User: Which surface of the large ribosomal subunit protein bL21 does this nanobody cover? Here are the sequences.

Target: MYAIIKTGGKQIKVEEGQTVYIEKLAAEAGETVTFEDVLFVGGDNVKVGNPTVEGATVTAKVEKQGRAKKITVFRYKPKKNVHKKQGHRQPYTKVTIEKINA

Starting nanobody: DVQLVESGGGLVQAGGSLRVSCAASGRTDSILSEGWFRQAPGKEREFVAAIDFRRRILYYADSVKGRFTISRDSAKNTVYLQMNSLKPEDTAVYYCAAQVQESSYTVASEGRWDYWGQGTQVTVSS

Co-folded model of the target and the binder:
């Protein structure tokens, strides 16, 4: 059984026991979070959301908060020839999927 | 402005259940999240649970995980905390809090929360 959840403007396929990296959540390591934005549940009993699967949730444990590797962002403005160089590290939350409640 | 009023506290025996409620009024459309904190006698106030309205994420402290459930009735502007398998160490004043501004604080940080209720007493006897 798997689910597709929406978080951080992204759709993420998840399975129980899986570790995933998602947008930063307002949680500390060791805390449990529950996602209510479940768009689809797949496997033996398929459930399709409209837009979400009513009553479905995904529970996960926060393993850590982190930042992705540094990236360089360029932005060009033809009139000004401006380089906007940003050392940006995308924040993320590492979670382990504990249960898909469908 | 946002006003929060807790209710539903009381005395319950260990192993029992209780549901506390937080009714919000005022500019409720500005609320991003609501949470529950608790303060036992002689201890600092600690995080219990929170619900993020827009992202539809629920948060729980480890000490209440699997026993407490936070939920929302948006039609009534009311957030509930269903407390099951209660223990004497759950005895505390339970406070509702609301976030109306974006914040870099975690849900466990009191600085994230812009408005607070007056609290409701929950007492769990042996």
């Amino acid at each position: 059984m798997y689910a597709i959840i929406k978080t951080g403007g992204k759709q993420i396929k998840v399975e129980e026991g899986q570790t995933v990296y998602i947008e930063k959540l307002a949680a500390e390591a060791g805390e449990t979070v529950t996602f209510e934005d479940v768009l689809f549940v797949g496997g033996d009993n398929v459930k399709v959301g409209n837009p979400t699967v009513e009553g479905a949730t995904v529970t996960a444990k926060v393993e850590k908060q982190g930042r992705a590797k540094k990236i360089t962002v360029f932005r060009y403005k033809p009139k000004k020839n401006v380089h906007k160089k940003q050392g940006h590290r995308q924040p993320y939350t590492k979670v382990t999927i504990e249960k898909i409640n469908a | 402005d946002v006003q929060l009023v807790e209710s539903g506290g009381g005395l319950v025996q260990a192993g029992g259940s209780l549901r506390v409620s937080c009714a919000a009024s005022g500019r409720t459309d500005s609320i991003l999240s609501e949470g529950w904190f608790r303060q036992a006698p002689g201890k600092e106030r600690e995080f219990v649970a929170a619900i993020d309205f827009r992202r539809r994420i629920l948060y729980y402290a480890d000490s209440v995980k699997g026993r407490f459930t936070i939920s929302r009735d948006s039609a009534k502007n009311t957030v509930y905390l269903q407390m099951n398998s209660l223990k004497p160490e759950d005895t505390a004043v339970y406070y509702c809090a609301a976030q109306v501004q974006e914040s870099s604080y975690t849900v466990a940080s009191e600085g994230r929360w812009d408005y607070w209720g007056q609290g409701t007493q929950v007492t769990v006897s042996s």

Expert: It covers a strand edge, target T32 to F35, and the loops on either side, which carry acidic E23, E36 and D37 and the small alanines A26 and A27. The nanobody's CDR2 pairs with that strand through backbone hydrogen bonds, while CDR3 lies against the alanines. Numbering is sequential along each chain, rather than by an antibody scheme. All structures and binding effects here are computed, not measured.

User: Call the best design so far the parent. Binder Y59, in CDR2, rests on target A26, A27 and V33. How does Y59N fare against the parent?

Expert: It is predicted to fare far worse, with no reliable bound pose. A small, polar asparagine probably cannot cover the nonpolar patch that the tyrosine ring spans.

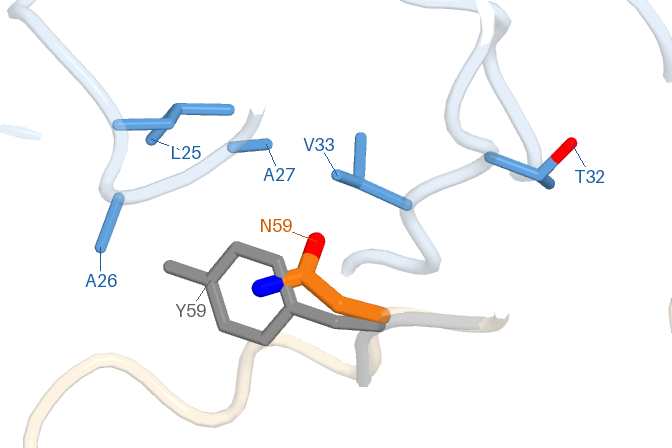
Y59N overlaid on the parent's pose near target A26, A27 and V33, with the old side chain gray, the new one orange and target residues blue. These views use one predicted model apiece and draw its polar contacts as dashes; the discussion ignores those that don't recur across predictions.

User: Binder R56, also in CDR2, pairs backbones with target E36, lies against E36 and D37, and forms a salt bridge to D37. Is it true that R56E with Y59K would impair recognition?

Expert: True, predicted recognition is severely impaired, and no dependable pose emerges. Glutamate would face acidic neighbours, and lysine would bring charge to the nonpolar patch. Either could be responsible.

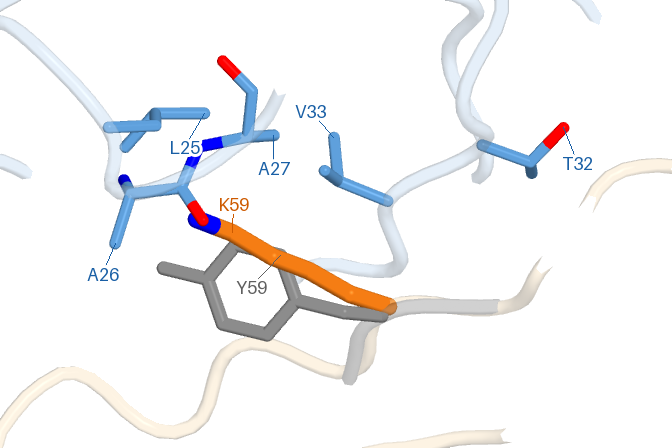
Y59K overlaid on the parent's pose near target A26, A27 and V33.

User: R56F changes that same arginine, and R112M changes a CDR3 residue that only grazes target A26. Is the double mutant a stronger binder, a weaker one, or unchanged?

Expert: A much weaker binder in the predictions, without a trustworthy pose. Phenylalanine offers the target's carboxylates no polar partner, which may explain it, though R112M could contribute.

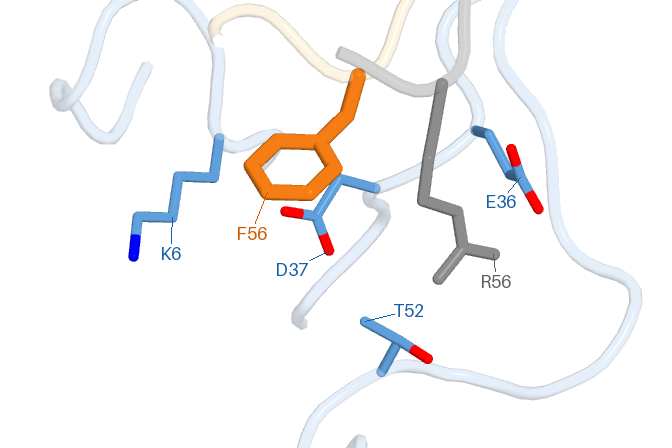
R56F near target K6, E36 and D37.

User: Binder E34, in CDR1, has no lasting target contact, and Y105, in CDR3, just brushes target A26. How does E34M with Y105R fare?

Expert: It is predicted to fare better and becomes the parent. M34 still has no lasting contact and R105 still only brushes A26, so the contacts don't explain the gain. The added positive charge might suit this acidic surface.

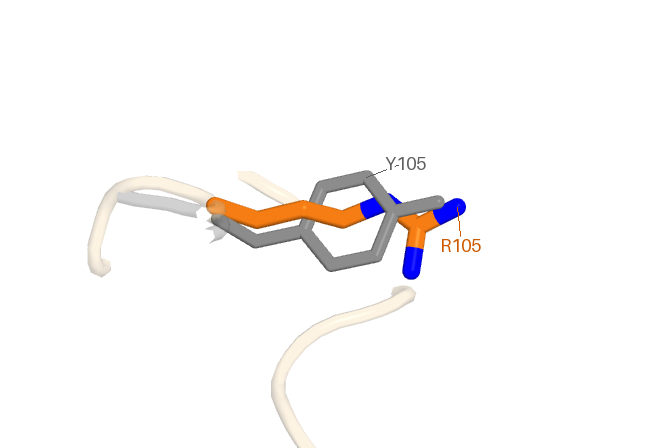
Y105R, with no target residue close enough to be drawn.

User: Binder T106, in CDR3, sits against target A26, A27 and E28. Would T106N impair recognition?

Expert: Yes, predicted recognition is impaired. Asparagine keeps A27 and E28 and gains a hydrogen bond to target E31, but leaves A26. Threonine's compact fit against the loop seems to be worth more than the new bond.

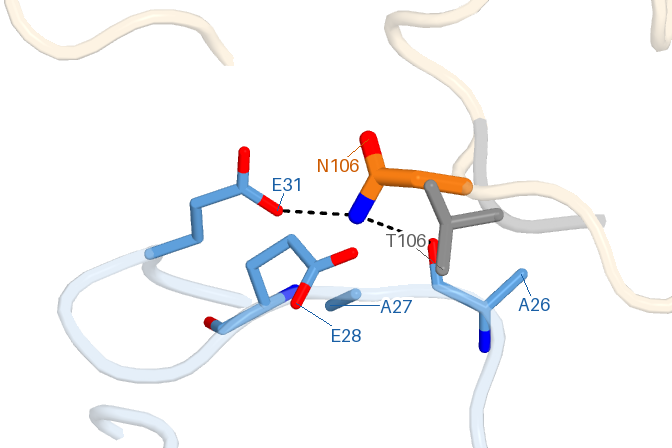
T106N beside target A26, A27, E28 and E31.

User: Binder I57, in CDR2, leans on target F35, and V107, in CDR3, pairs backbones with target A26. Which bin takes I57F with V107S: stronger, weaker or no change?

Expert: Weaker by a wide predicted margin, with no convincing pose. Phenylalanine may crowd the space beside F35, and serine may hold the CDR3 backbone less firmly than branched valine. Their effects can't be separated.

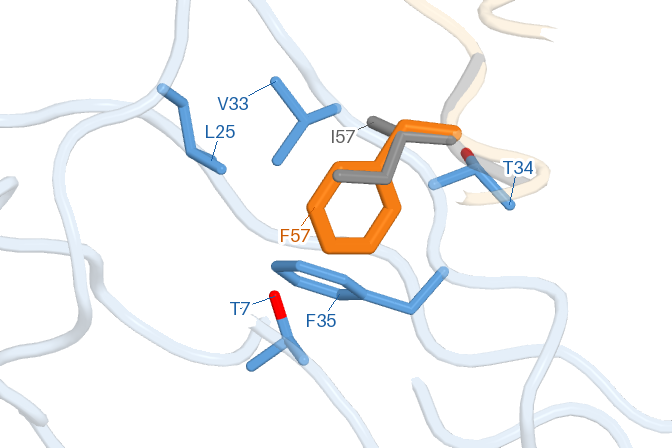
I57F overlaid on the parent's pose near target L25, V33 and F35.

User: Next to I57, binder L58 pairs backbones with target T34 and touches T34 and E36. How does I57V with L58I compare with the parent?

Expert: It is predicted to fare worse. V57 still meets F35, and I58 keeps the backbone bond and the E36 contact but no longer packs against T34. That loss, or valine's smaller size, may loosen the fit along the strand.

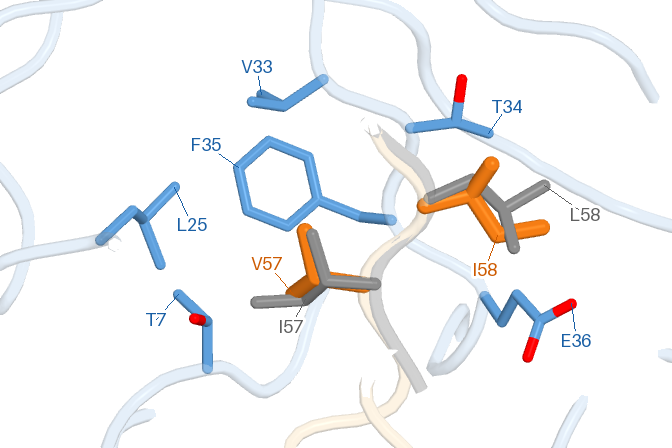
L58I and I57V beside target T34, F35 and E36.

User: Back to binder R56, with its backbone bond to target E36 and salt bridge to D37. R56H would impair recognition: true?

Expert: Not true; predicted recognition improves, and this mutant becomes the parent. Histidine gives up the salt bridge but keeps the backbone bond and still lies against E36 and D37. Elsewhere in CDR2, R54 gains a salt bridge to target E23 and R55 a backbone hydrogen bond to target T7, while framework K65 loses its packing on target T32 and its salt bridge to target E98. The shorter polar side chain may let CDR2 settle more favorably.

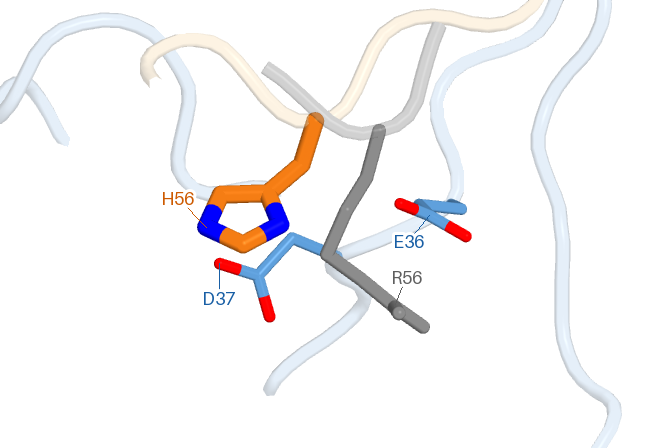
R56H beside target E36 and D37.

User: Binder I51, in CDR2, hardly reaches target E36, while I57 rests on F35. Is I51R with I57W stronger, weaker or unchanged?

Expert: Much weaker, as predicted. R51 forms a salt bridge with E36, W57 hydrogen-bonds to target T7 and spreads over E23, K24, L25, V33 and F35, and H56 bonds to D37. But the links from R54 to E23 and R55 to T7 disappear, as does H56's backbone pairing with E36. The larger side chains probably push CDR2 out of position, so extra contact need not mean a better fit.

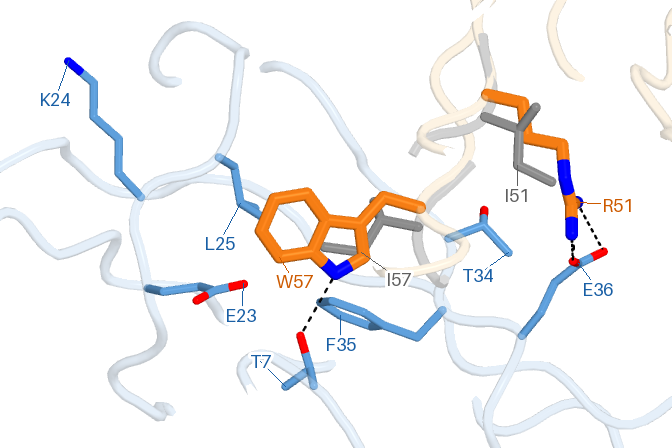
I57W and I51R among target T7, L25, F35 and E36.

User: Binder R54 now has that salt bridge to target E23, and T106 lies on A26, A27 and E28. How does R54A with T106I fare?

Expert: Far worse in the predictions. I106 touches the same residues, but A54 has no stable contact. R55 also loses its bond to T7 and H56 its packing on E36, although K65 returns to T32. The missing salt bridge is a plausible cause, but isoleucine may share the blame.

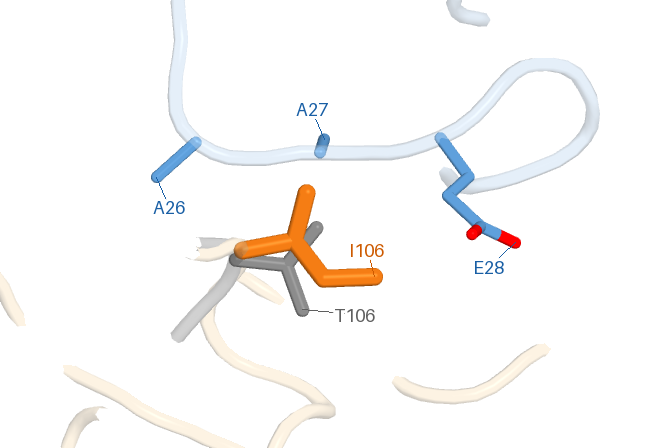
T106I beside target A26, A27 and E28.

User: I57L alone swaps the binder residue on target F35 for its isomer. Would that impair recognition?

Expert: Yes, predicted recognition is greatly impaired. Leucine touches V33 as well as F35, H56 bonds to D37, and K65 regains its lost contacts. However, R54 leaves E23, R55 loses T7, and H56 stops packing on E36. Since size and hydrophobicity barely change, isoleucine's shape, branched next to the backbone, probably helps position CDR2.

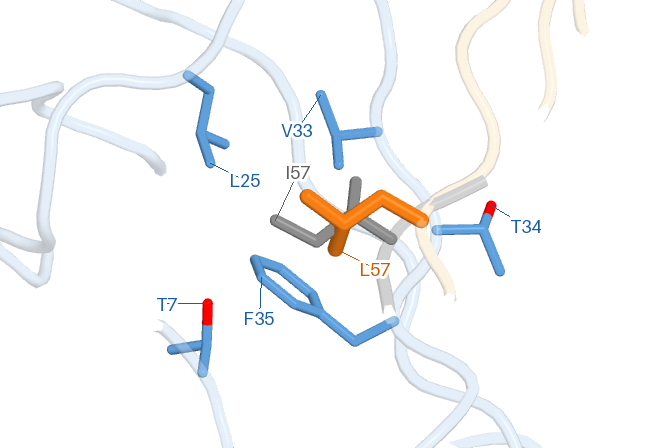
I57L near target L25, V33 and F35.

User: In CDR3, binder S104 only skims target K24, and S109 has no persistent contact. Which bin takes S104D with S109H?

Expert: Stronger predicted binder, and it becomes the parent. D104 still only skims K24, and H109 makes no persistent contact. Aspartate might benefit from the nearby lysine's charge, but the contacts give no clear explanation.

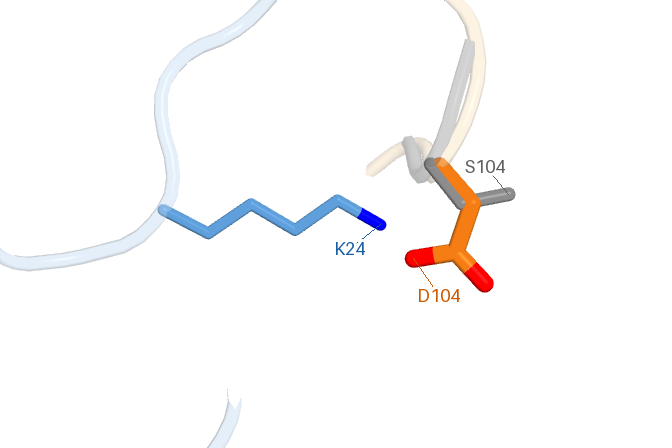
S104D near target K24.

User: Binder L32, in CDR1, and G111, in CDR3, both lack regular contact with the target. How does L32H with G111K fare?

Expert: It is predicted to fare far worse. Neither new residue engages the target, though H56 loses a hydrogen bond that it makes to E36 in the current parent. The effect may be indirect, with leucine's packing or glycine's flexibility supporting the binder's loops.

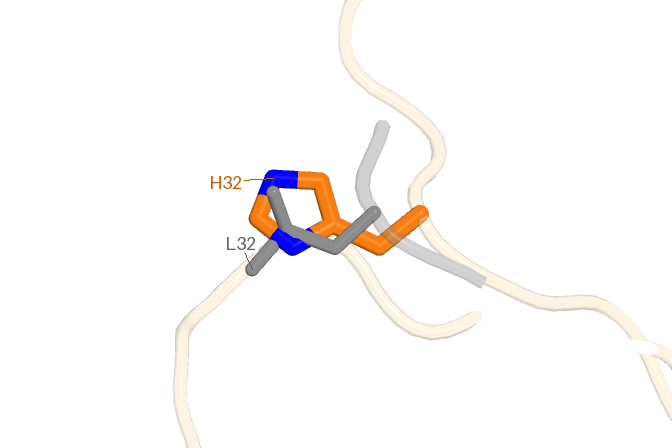
L32H, with no target residue close enough to be drawn.

User: So binder H56 has that hydrogen bond, along with its backbone pairing to target E36 and packing on E36 and D37. T106 still covers A26 to E28. Is it true that H56F with T106W would impair recognition?

Expert: True, predicted recognition suffers badly, and no credible pose is found. Phenylalanine keeps a ring but lacks histidine's hydrogen-bonding nitrogens, and tryptophan may be too bulky for threonine's place. Either could be at fault.

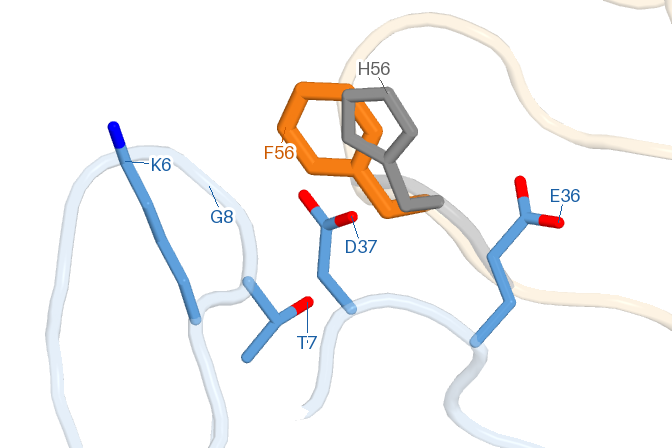
H56F overlaid on the parent's pose near target K6, E36 and D37.

User: At the same two positions, with the same parent contacts, is H56K with T106H stronger, weaker or unchanged?

Expert: A weaker predicted binder. K56 keeps the backbone pairing and packing but lacks the additional hydrogen bond to E36. H106 packs against A27, E28 and E31 and bonds to E31, leaving A26, which V107 now packs against. This resembles the shift with T106N, so leaving A26 may again be costly, though lysine could matter too.

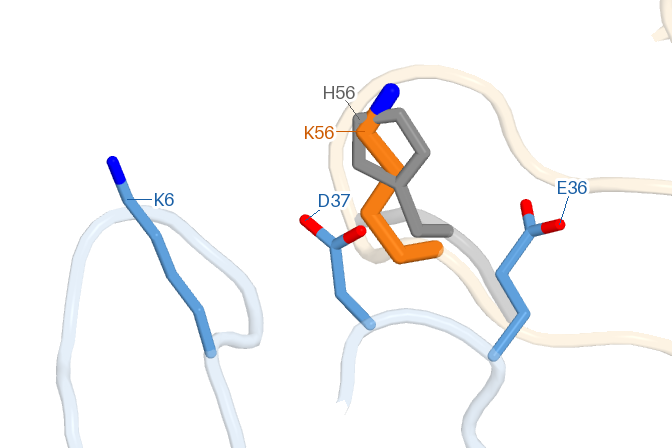
H56K near target K6, E36 and D37.

User: In this parent, binder Y59 hydrogen-bonds to the backbone of target A26 as well as covering A26, A27 and V33. V107 pairs backbones with A26. How does Y59M with V107A fare?

Expert: Far worse, by prediction. M59 only grazes L25 and V33, A107 has no steady contact, and H56 trades its additional bond to E36 for one to D37. Both CDRs lose their hold on A26, the likely reason for the drop.

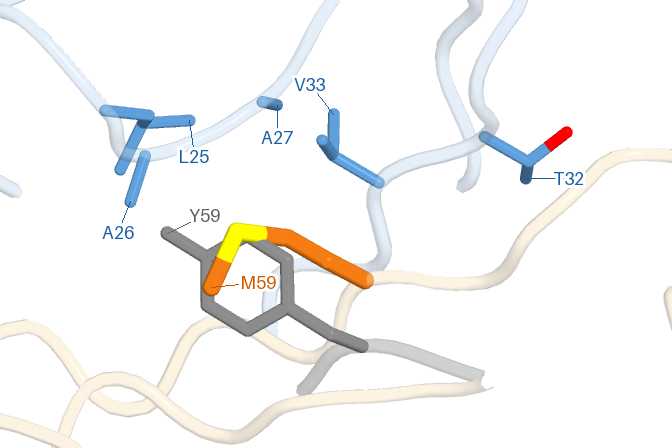
Y59M near target L25, A26 and V33.

User: I57G removes the binder side chain on target F35, and Y59F removes the hydroxyl from the tyrosine bonded to A26. Would the pair impair recognition?

Expert: Yes, predicted recognition is sharply impaired, with no reliable pose. Glycine probably leaves a gap and loosens the strand, while phenylalanine cannot make the hydroxyl's bond. The pair doesn't reveal how much the hydroxyl alone matters.

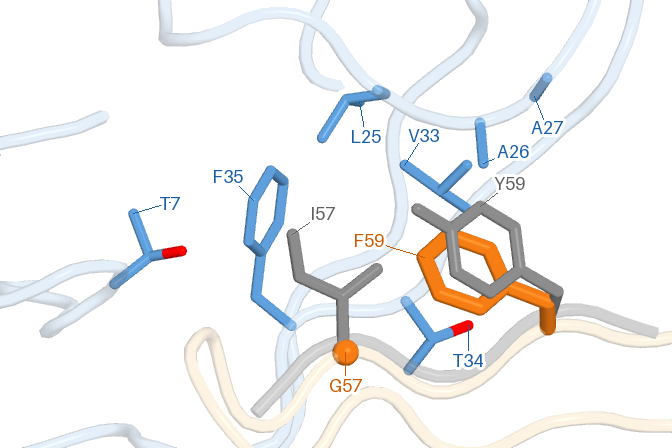
Y59F and I57G overlaid on the parent's pose near target A26, V33 and F35.

User: Which design comes out best overall?

Expert: The one carrying E34M, R56H, S104D, Y105R and S109H: DVQLVESGGGLVQAGGSLRVSCAASGRTDSILSMGWFRQAPGKEREFVAAIDFRRHILYYADSVKGRFTISRDSAKNTVYLQMNSLKPEDTAVYYCAAQVQESDRTVAHEGRWDYWGQGTQVTVSS

It is predicted to bind far better than the start, with moderate confidence in the modelled interface.

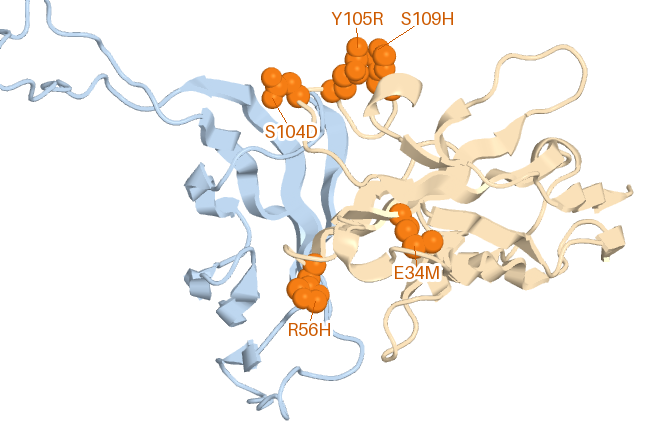
The final complex, with the target pale blue, the binder pale orange and side chains that differ from the start as orange spheres.

User: What does this target want from a binder?

Expert: The predictions favor a CDR2 whose backbone pairs with target T34 and E36, through binder L58 and H56. Histidine at 56 offers a compact polar partner for the acidic loop. Isoleucine at 57 fits against F35, and tyrosine at 59 covers A26, A27 and V33. Binder R54 supplies positive charge to target E23, while R55 bonds to T7 and the backbone of E23 and K24. In CDR3, small, branched T106 and V107 hold the A26 loop. The peripheral pairs, M34 with R105 and D104 with H109, are also favored, for unclear reasons.

The predictions argue against even leucine at 57, asparagine at 59, and trading A26 for E31 at 106. On the less certain evidence of double mutants, they also disfavor acidic or purely nonpolar residues at 56, extra bulk around 57, and changing L32 and G111 together. Above all, they favor preserving the seating of CDR2 and the hold on A26 over adding contacts at their expense.